User: The target is a frataxin-like domain protein from Neoehrlichia: MVKSLSISQFQNLACESLNSLLFLIENADYNNVLECDSYEGLIKIASEKNEYVISKHDFSMQIWVSSPLSGSVRFSYDSDLKIWCNEAGCNLVEFIKKEMHLLFNIVI

The starting design is an 88-residue minibinder: SKEEERKRNFKAIEIYVKASVEVLFDTGDEEYKDSFGVAYSYDAVYVYMRKVPEGFVEALKNYPNVEVIEEKEGDFTKITIRAKEANQ

Folding the sequences together gives this model.
């Protein structure tokens, strides 16, 4: 039987996921085309023309992405698969990988 | 410094609010799409909403070193998020 997340579990998973994404993006940005900022519960990834905001939202227990390419996307944690998924079935990491490649030619 | 930390925390709140309103407008139920207003001052963010998502105000109150005030203004709820002194 699938257990629902507690708010504390959500907070830990979300923060770990945001930190992991930031690490992956920064290490892959060999050409230094991005300015990445980390704040409590969110990260901002920016270039001259494009800005991503990726943030945790405790009230819905979701991670939200504001993308200049795809617009607004919301991800919920699937406890069985242990991934963040959107309604289309795409996981957060793969979503970010695809867009970093498409917009910035960054391979994560 | 405490001043730099306060400015950084307030910037994070500004980014969070702008992104949240955008996502709610783009993907939320129709009632969230009816009217949004966001205004700024040097130490506060003001959000005007007809319907406030359950738990939204509580989530804002969890940010460090802010005051969050929710009040009715006609058909809108005004949410004021104001930076305050950082606690140790």
């Amino acid at each position: 039987m699938v257990k629902s997340l507690s708010i504390s579990q959500f907070q830990n998973l979300a923060c770990e996921s945001l930190n992991s994404l930031l690490f992956l993006i920064e290490n892959a940005d060999y050409n230094n085309v991005l300015e990445c900022d980390s704040y409590e519960g969110l990260i901002k990834i920016a270039s001259e023309k494009n800005e991503y905001v990726i943030s945790k939202h405790d009230f819905s227990m979701q991670i939200w992405v504001s993308s200049p390419l795809s617009g607004s996307v919301r991800f919920s944690y699937d406890s069985d698969l242990k991934i963040w998924c959107n309604e289309a079935g795409c996981n957060l990491v793969e979503f970010i990988k695809k867009e970093m490649h498409l917009l910035f030619n960054i391979v994560i | 410094s405490k001043e730099e930390e306060r400015k950084r925390n307030f910037k994070a709140i500004e980014i969070y609010v702008k992104a949240s309103v955008e996502v709610l407008f783009d993907t939320g139920d129709e009632e969230y799409k009816d009217s949004f207003g966001v205004a700024y001052s040097y130490d506060a963010v003001y959000v005007y909403m007809r319907k406030v998502p359950e738990g939204f105000v509580e989530a804002l109150k969890n940010y460090p070193n802010v005051e969050v005030i929710e009040e009715k203004e006609g058909d809108f709820t005004k949410i004021t998020i104001r930076a305050k002194e950082a606690n140790q």

How does it sit?

Model: Its first helix lies across a sheet of target strands. At one end, binder R8, K11, A12 and I15 gather around target Y39. In the middle, binder Y16, A19 and E22 meet target H57, V53 and S66. Farther along, binder V23, L24, D26 and T27 cover target W64, S72 and R74. From the second helix, binder F56 rests against target F59. All structures here, and all verdicts on whether binding rises, falls or holds, are computed rather than measured.

User: The first step swaps in I15V and S20M. What happens?

Model: The pair comes out behind in the prediction, with no reliable pose. Binder I15 nestles against target Y39, L42 and V53, while binder S20 only grazes target H57 and W64. Valine may underfill the first spot, or methionine may crowd the second.

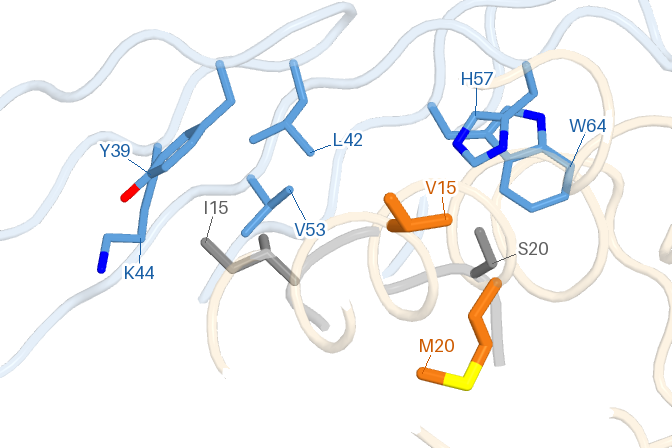
I15V and S20M overlaid on the earlier pose near target Y39, L42, H57 and W64, with old side chains gray, new ones orange and target residues blue. These views use one predicted model apiece and draw its polar contacts as dashes; the discussion ignores those that don't recur across predictions.

User: What about V23P?

Model: It is predicted to bind worse, and its placement is uncertain. Binder V23 sits against target W64, S72 and R74. Proline changes that fit and lacks the backbone NH a helix needs, so both shape and helix may suffer.

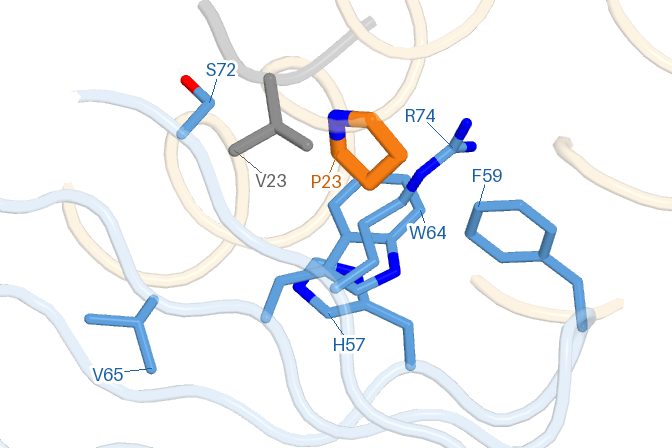
V23P overlaid on the earlier pose, near target W64, S72 and R74.

User: And L24F with F56Y?

Model: Predicted binding falls, and no dependable pose emerges. Binder L24 leans on target W64, and binder F56 on target F59. These greasy contacts may not tolerate an added ring or hydroxyl, though the two effects cannot be separated.

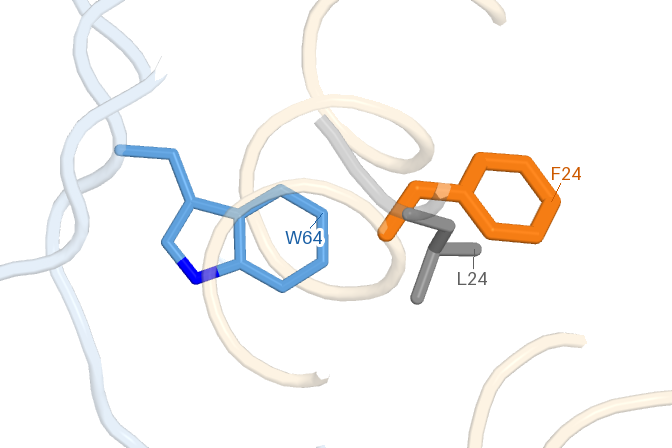
L24F overlaid on the earlier pose, beside target W64.

User: How do I15K and P53I fare?

Model: They trail the starting design in the prediction, without a settled pose. Lysine brings a charge to the hydrophobic patch of target Y39, L42 and V53, a plausible cost. The binder also loses loop residue P53, which brushes target F59, so the blame may be shared.

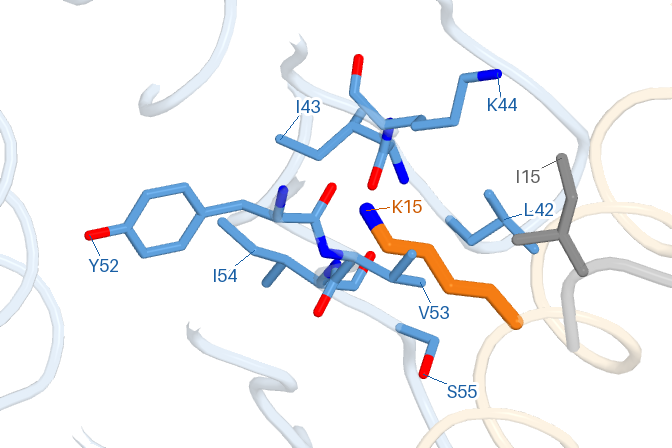
I15K overlaid on the earlier pose, near target L42, K44 and V53.

User: What does E54I do?

Model: The prediction is about level, so the starting design remains the current lead. This binder loop position only skims target F59 as either glutamate or isoleucine, which suggests it is too peripheral for a greasier side chain to help.

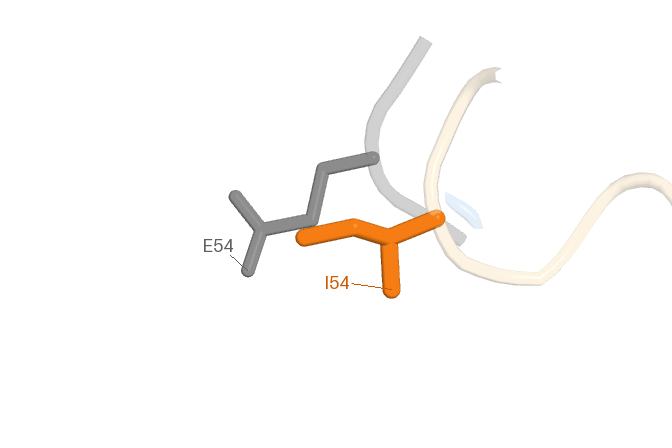
E54I, with no target residue close enough to draw.

User: Next is Y16H.

Model: This swap comes out behind in the prediction and cannot be placed with confidence. Binder Y16 both lies against target H57 and hydrogen-bonds to it. Histidine is also aromatic and polar, but probably too short to do both jobs.

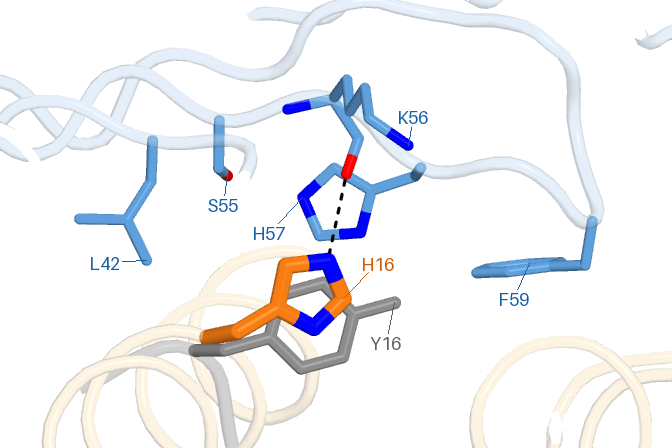
Y16H, with target L42, S55, K56, H57 and F59.

User: And V23A?

Model: Weaker binding is predicted, with no trustworthy pose. Alanine suits a helix, so the likely cost is losing the branched side chain that fills the space by target W64, S72 and R74. Together with the proline result, this suggests valine's shape matters.

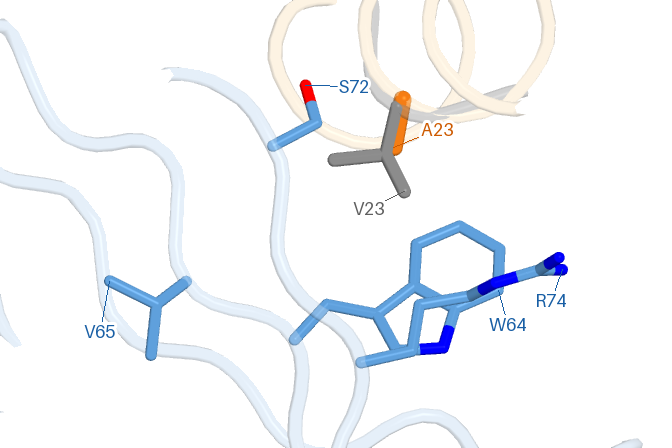
V23A overlaid on the earlier pose, near target W64, S72 and R74.

User: What about T27S with R50P?

Model: The prediction puts them behind and leaves the pose unresolved. Binder T27 touches target S72 and hydrogen-bonds to target R74 through both side chain and backbone. Serine keeps the hydroxyl but drops a methyl that may steady it. Binder R50 has no lasting target contact, though proline could distort its loop.

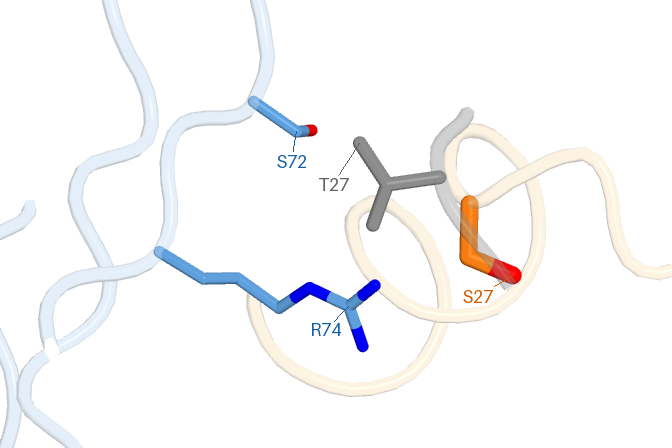
T27S, with target S72 and R74.

User: How about V23F and D26P?

Model: They are predicted to bind worse, with no clear placement. Phenylalanine may be too large for valine's niche by target W64. Proline removes the binder D26 side chain that hydrogen-bonds to target S72, and may bend the helix. Either could be enough.

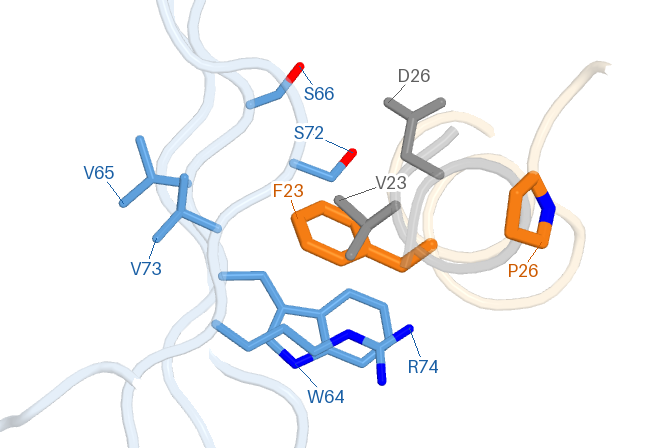
V23F and D26P, near target W64, S66, S72 and R74.

User: The next step pairs A19H with T77I.

Model: This design comes out ahead in the prediction and becomes the current lead, with both swaps carried forward. Binder A19 touches only target V53. Histidine keeps that contact, extends over target W64, V65 and S66, and hydrogen-bonds to target S55, S66 and the W64 backbone. Meanwhile, binder E22 loses its bond to target S66.

A compact ring with polar nitrogens suits this mix of greasy groups and hydroxyls. Binder position 77, in a strand, has no steady target contact either way, so H19 is the likelier cause, though it is not tested alone.

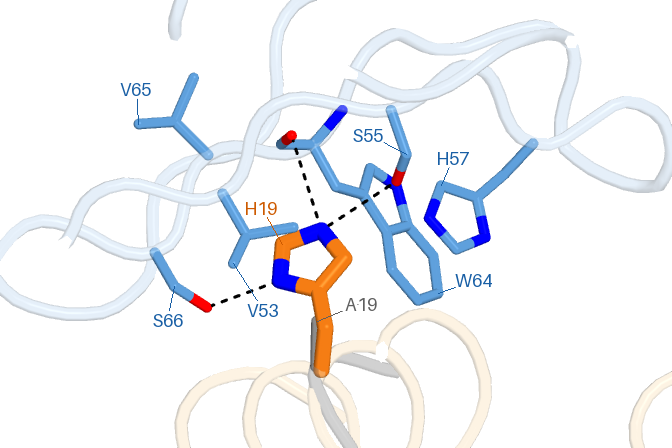
A19H, with target V53, S55, W64, V65 and S66.

User: What do S20T and D26H do to that design?

Model: They fall far behind in the prediction, and no credible pose remains. Threonine adds a branch where binder S20 just reaches target H57 and W64. Histidine replaces binder D26, which touches and hydrogen-bonds to target S72. Crowding at either site could be responsible.

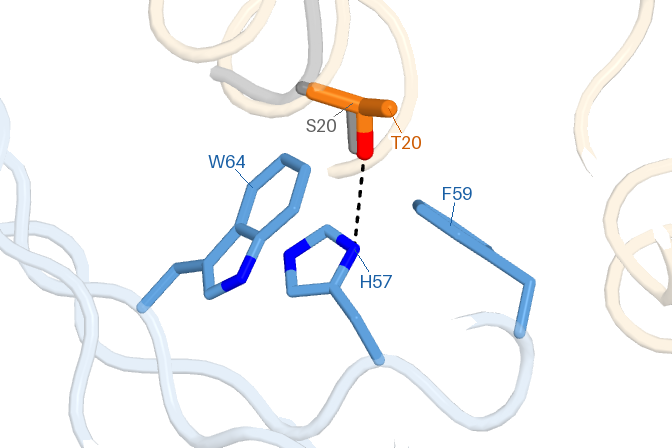
S20T, with target H57, F59 and W64.

User: And E22K with Y63N?

Model: Predicted binding improves, and both swaps join the current lead. Binder E22 now only brushes target S66 and S72, whereas the longer lysine donates a hydrogen bond to target S72. In a binder loop, Y63 grazes target E40, and asparagine gives up that touch. The new bond may explain the gain, but neither swap is isolated.

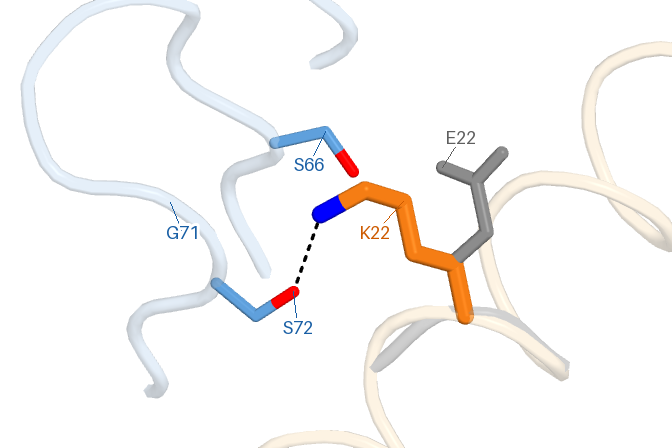
E22K, with target S66, G71 and S72.

User: What happens with H19K and F56A?

Model: The design is predicted to bind far worse, and it takes a different pose. Binder H19's network around target S55, W64 and S66 disappears, as does binder F56's contact with target F59. Neither replacement holds steady contact with the target. Flexible lysine probably cannot mimic the ring's geometry, but losing the phenylalanine may matter too.

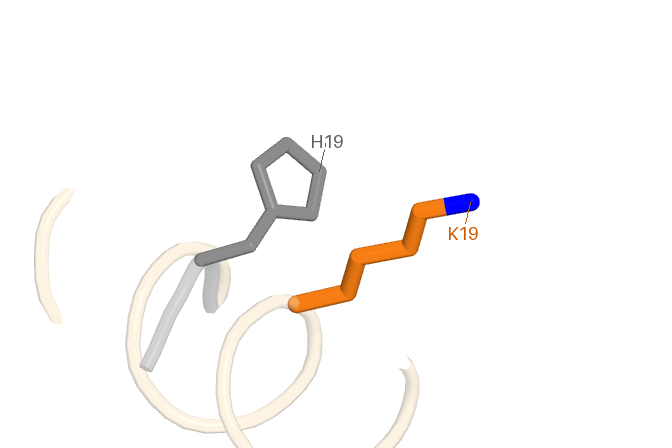
H19K, with the old binder overlaid on the new pose and no target residue close enough to draw.

User: How does A12K do?

Model: It roughly ties the current lead in the prediction and is not kept. Like alanine, the binder's lysine rests on target Y39, and it adds a salt bridge and a hydrogen bond to target E40, the latter to its backbone. Competition from water may offset those gains.

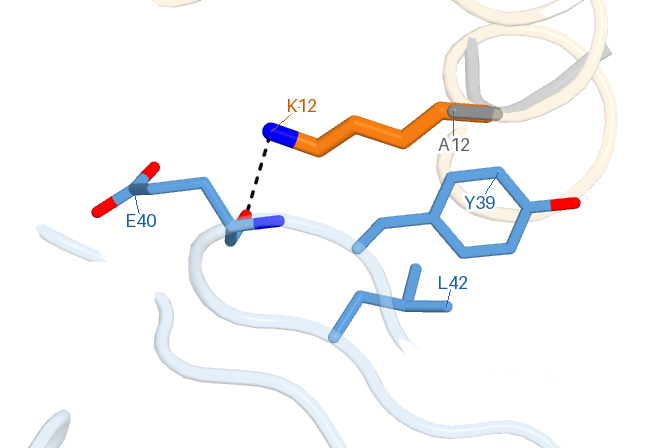
A12K, with target Y39, E40 and L42.

User: What about F25K?

Model: The prediction favors it, so it enters the current lead. Binder position 25 is on the first helix, but neither side chain makes steady target contact. Elsewhere, binder K11 comes close to target K44, a like-charge pairing that should not help. The contacts do not explain this gain.

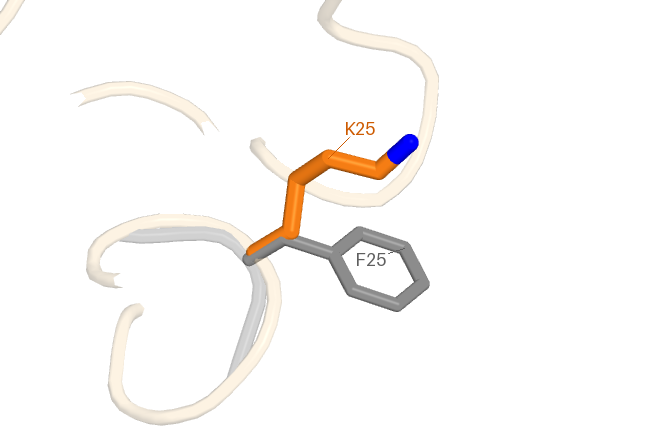
F25K, with no target residue close enough to draw.

User: And A12K together with E67D?

Model: That combination comes out behind in the prediction. Binder K12 again touches target Y39 and makes its salt bridge and hydrogen bond with target E40. Binder position 67, in a strand, stays out of steady contact before and after. Nothing in these contacts accounts for the drop.

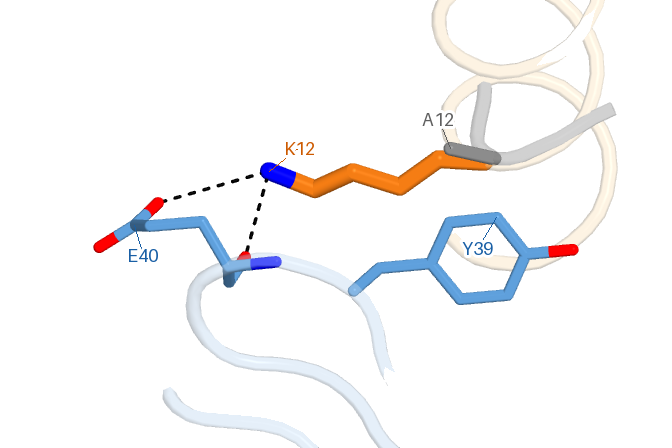
A12K, with target Y39 and E40.

User: What if A12K comes with S35A?

Model: Predicted binding is essentially unchanged, and the current lead stays. Binder K12 touches target Y39 and bonds to the target E40 backbone, this time without the salt bridge. Binder loop position 35 has no steady contact either way. Binder S20 gains a hydrogen bond to target H57, and binder K11 parts from target K44, with no evident net benefit.

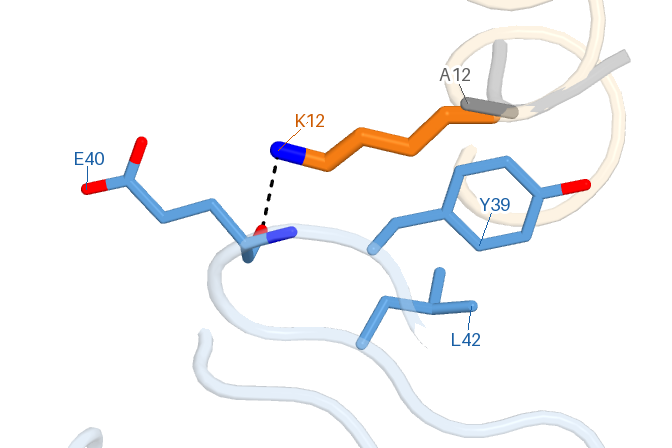
A12K, with target Y39, E40 and L42.

User: How do R8L and E54F fare?

Model: They are predicted to bind worse. Binder R8 lies along target Y39 and hydrogen-bonds to the target S38 backbone, while leucine cannot make that bond and scarcely reaches the ring. Binder position 54 still only skims target F59. Since isoleucine there makes little difference, losing arginine is the likelier cause.

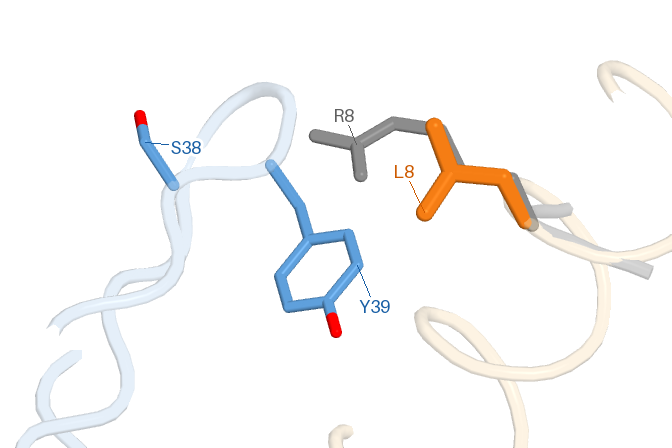
R8L, with target S38 and Y39.

User: And E67D alone?

Model: It finishes about even in the prediction and is not kept. Neither acid makes steady target contact. Binder K11 moves away from target K44 without apparent benefit, suggesting that this repulsion matters little. Since A12K alone is also neutral, against an earlier lead, the drop when they are combined remains unexplained.

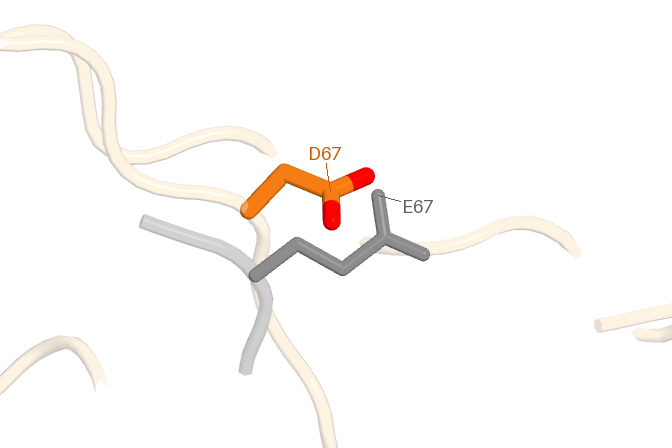
E67D, with no target residue close enough to draw.

User: Which design is best overall?

Model: The one carrying A19H, E22K, F25K, Y63N and T77I. It is predicted to bind far better than the start, and its modelled interface is confident.

Its sequence is: SKEEERKRNFKAIEIYVKHSVKVLKDTGDEEYKDSFGVAYSYDAVYVYMRKVPEGFVEALKNNPNVEVIEEKEGDFIKITIRAKEANQ

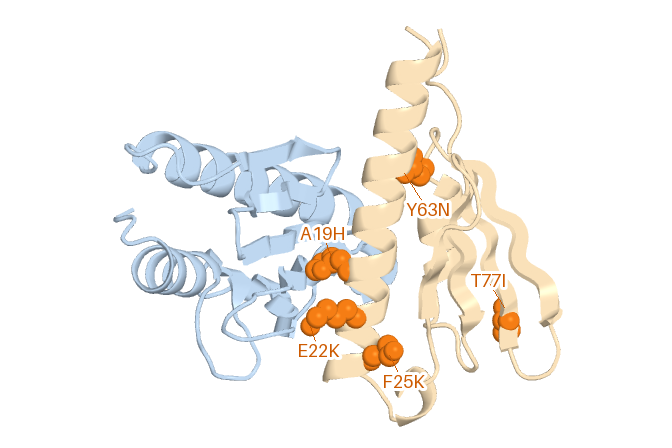
The final complex, with the target pale blue, the binder pale orange and side chains that differ from the start as orange spheres.

User: What does this target want from a binder?

Model: The predictions favor a helix laid across the sheet, with histidine at binder position 19 meeting both the greasy surface of target V53 and W64 and the hydroxyls of target S55 and S66. Around it, they favor snug hydrophobic side chains: binder I15 against target Y39, L42 and V53, binder V23 and L24 against target W64, and binder F56 against target F59.

Hydrogen-bonding groups with the right reach complete the interface: binder R8 for the target S38 backbone, Y16 for target H57, K22 and D26 for target S72, and T27 for target R74. The predictions also prefer lysine to phenylalanine at binder position 25, for reasons the contacts do not reveal.

They argue against shrinking binder Y16 or V23 and against proline in the contact helix. On the less certain evidence of paired swaps, they also disfavor charge at binder position 15, more bulk at 20, 23 or 24, and replacing R8, H19 or D26. Reaching for target E40 from binder position 12, or making position 54 greasier, brings no predicted gain.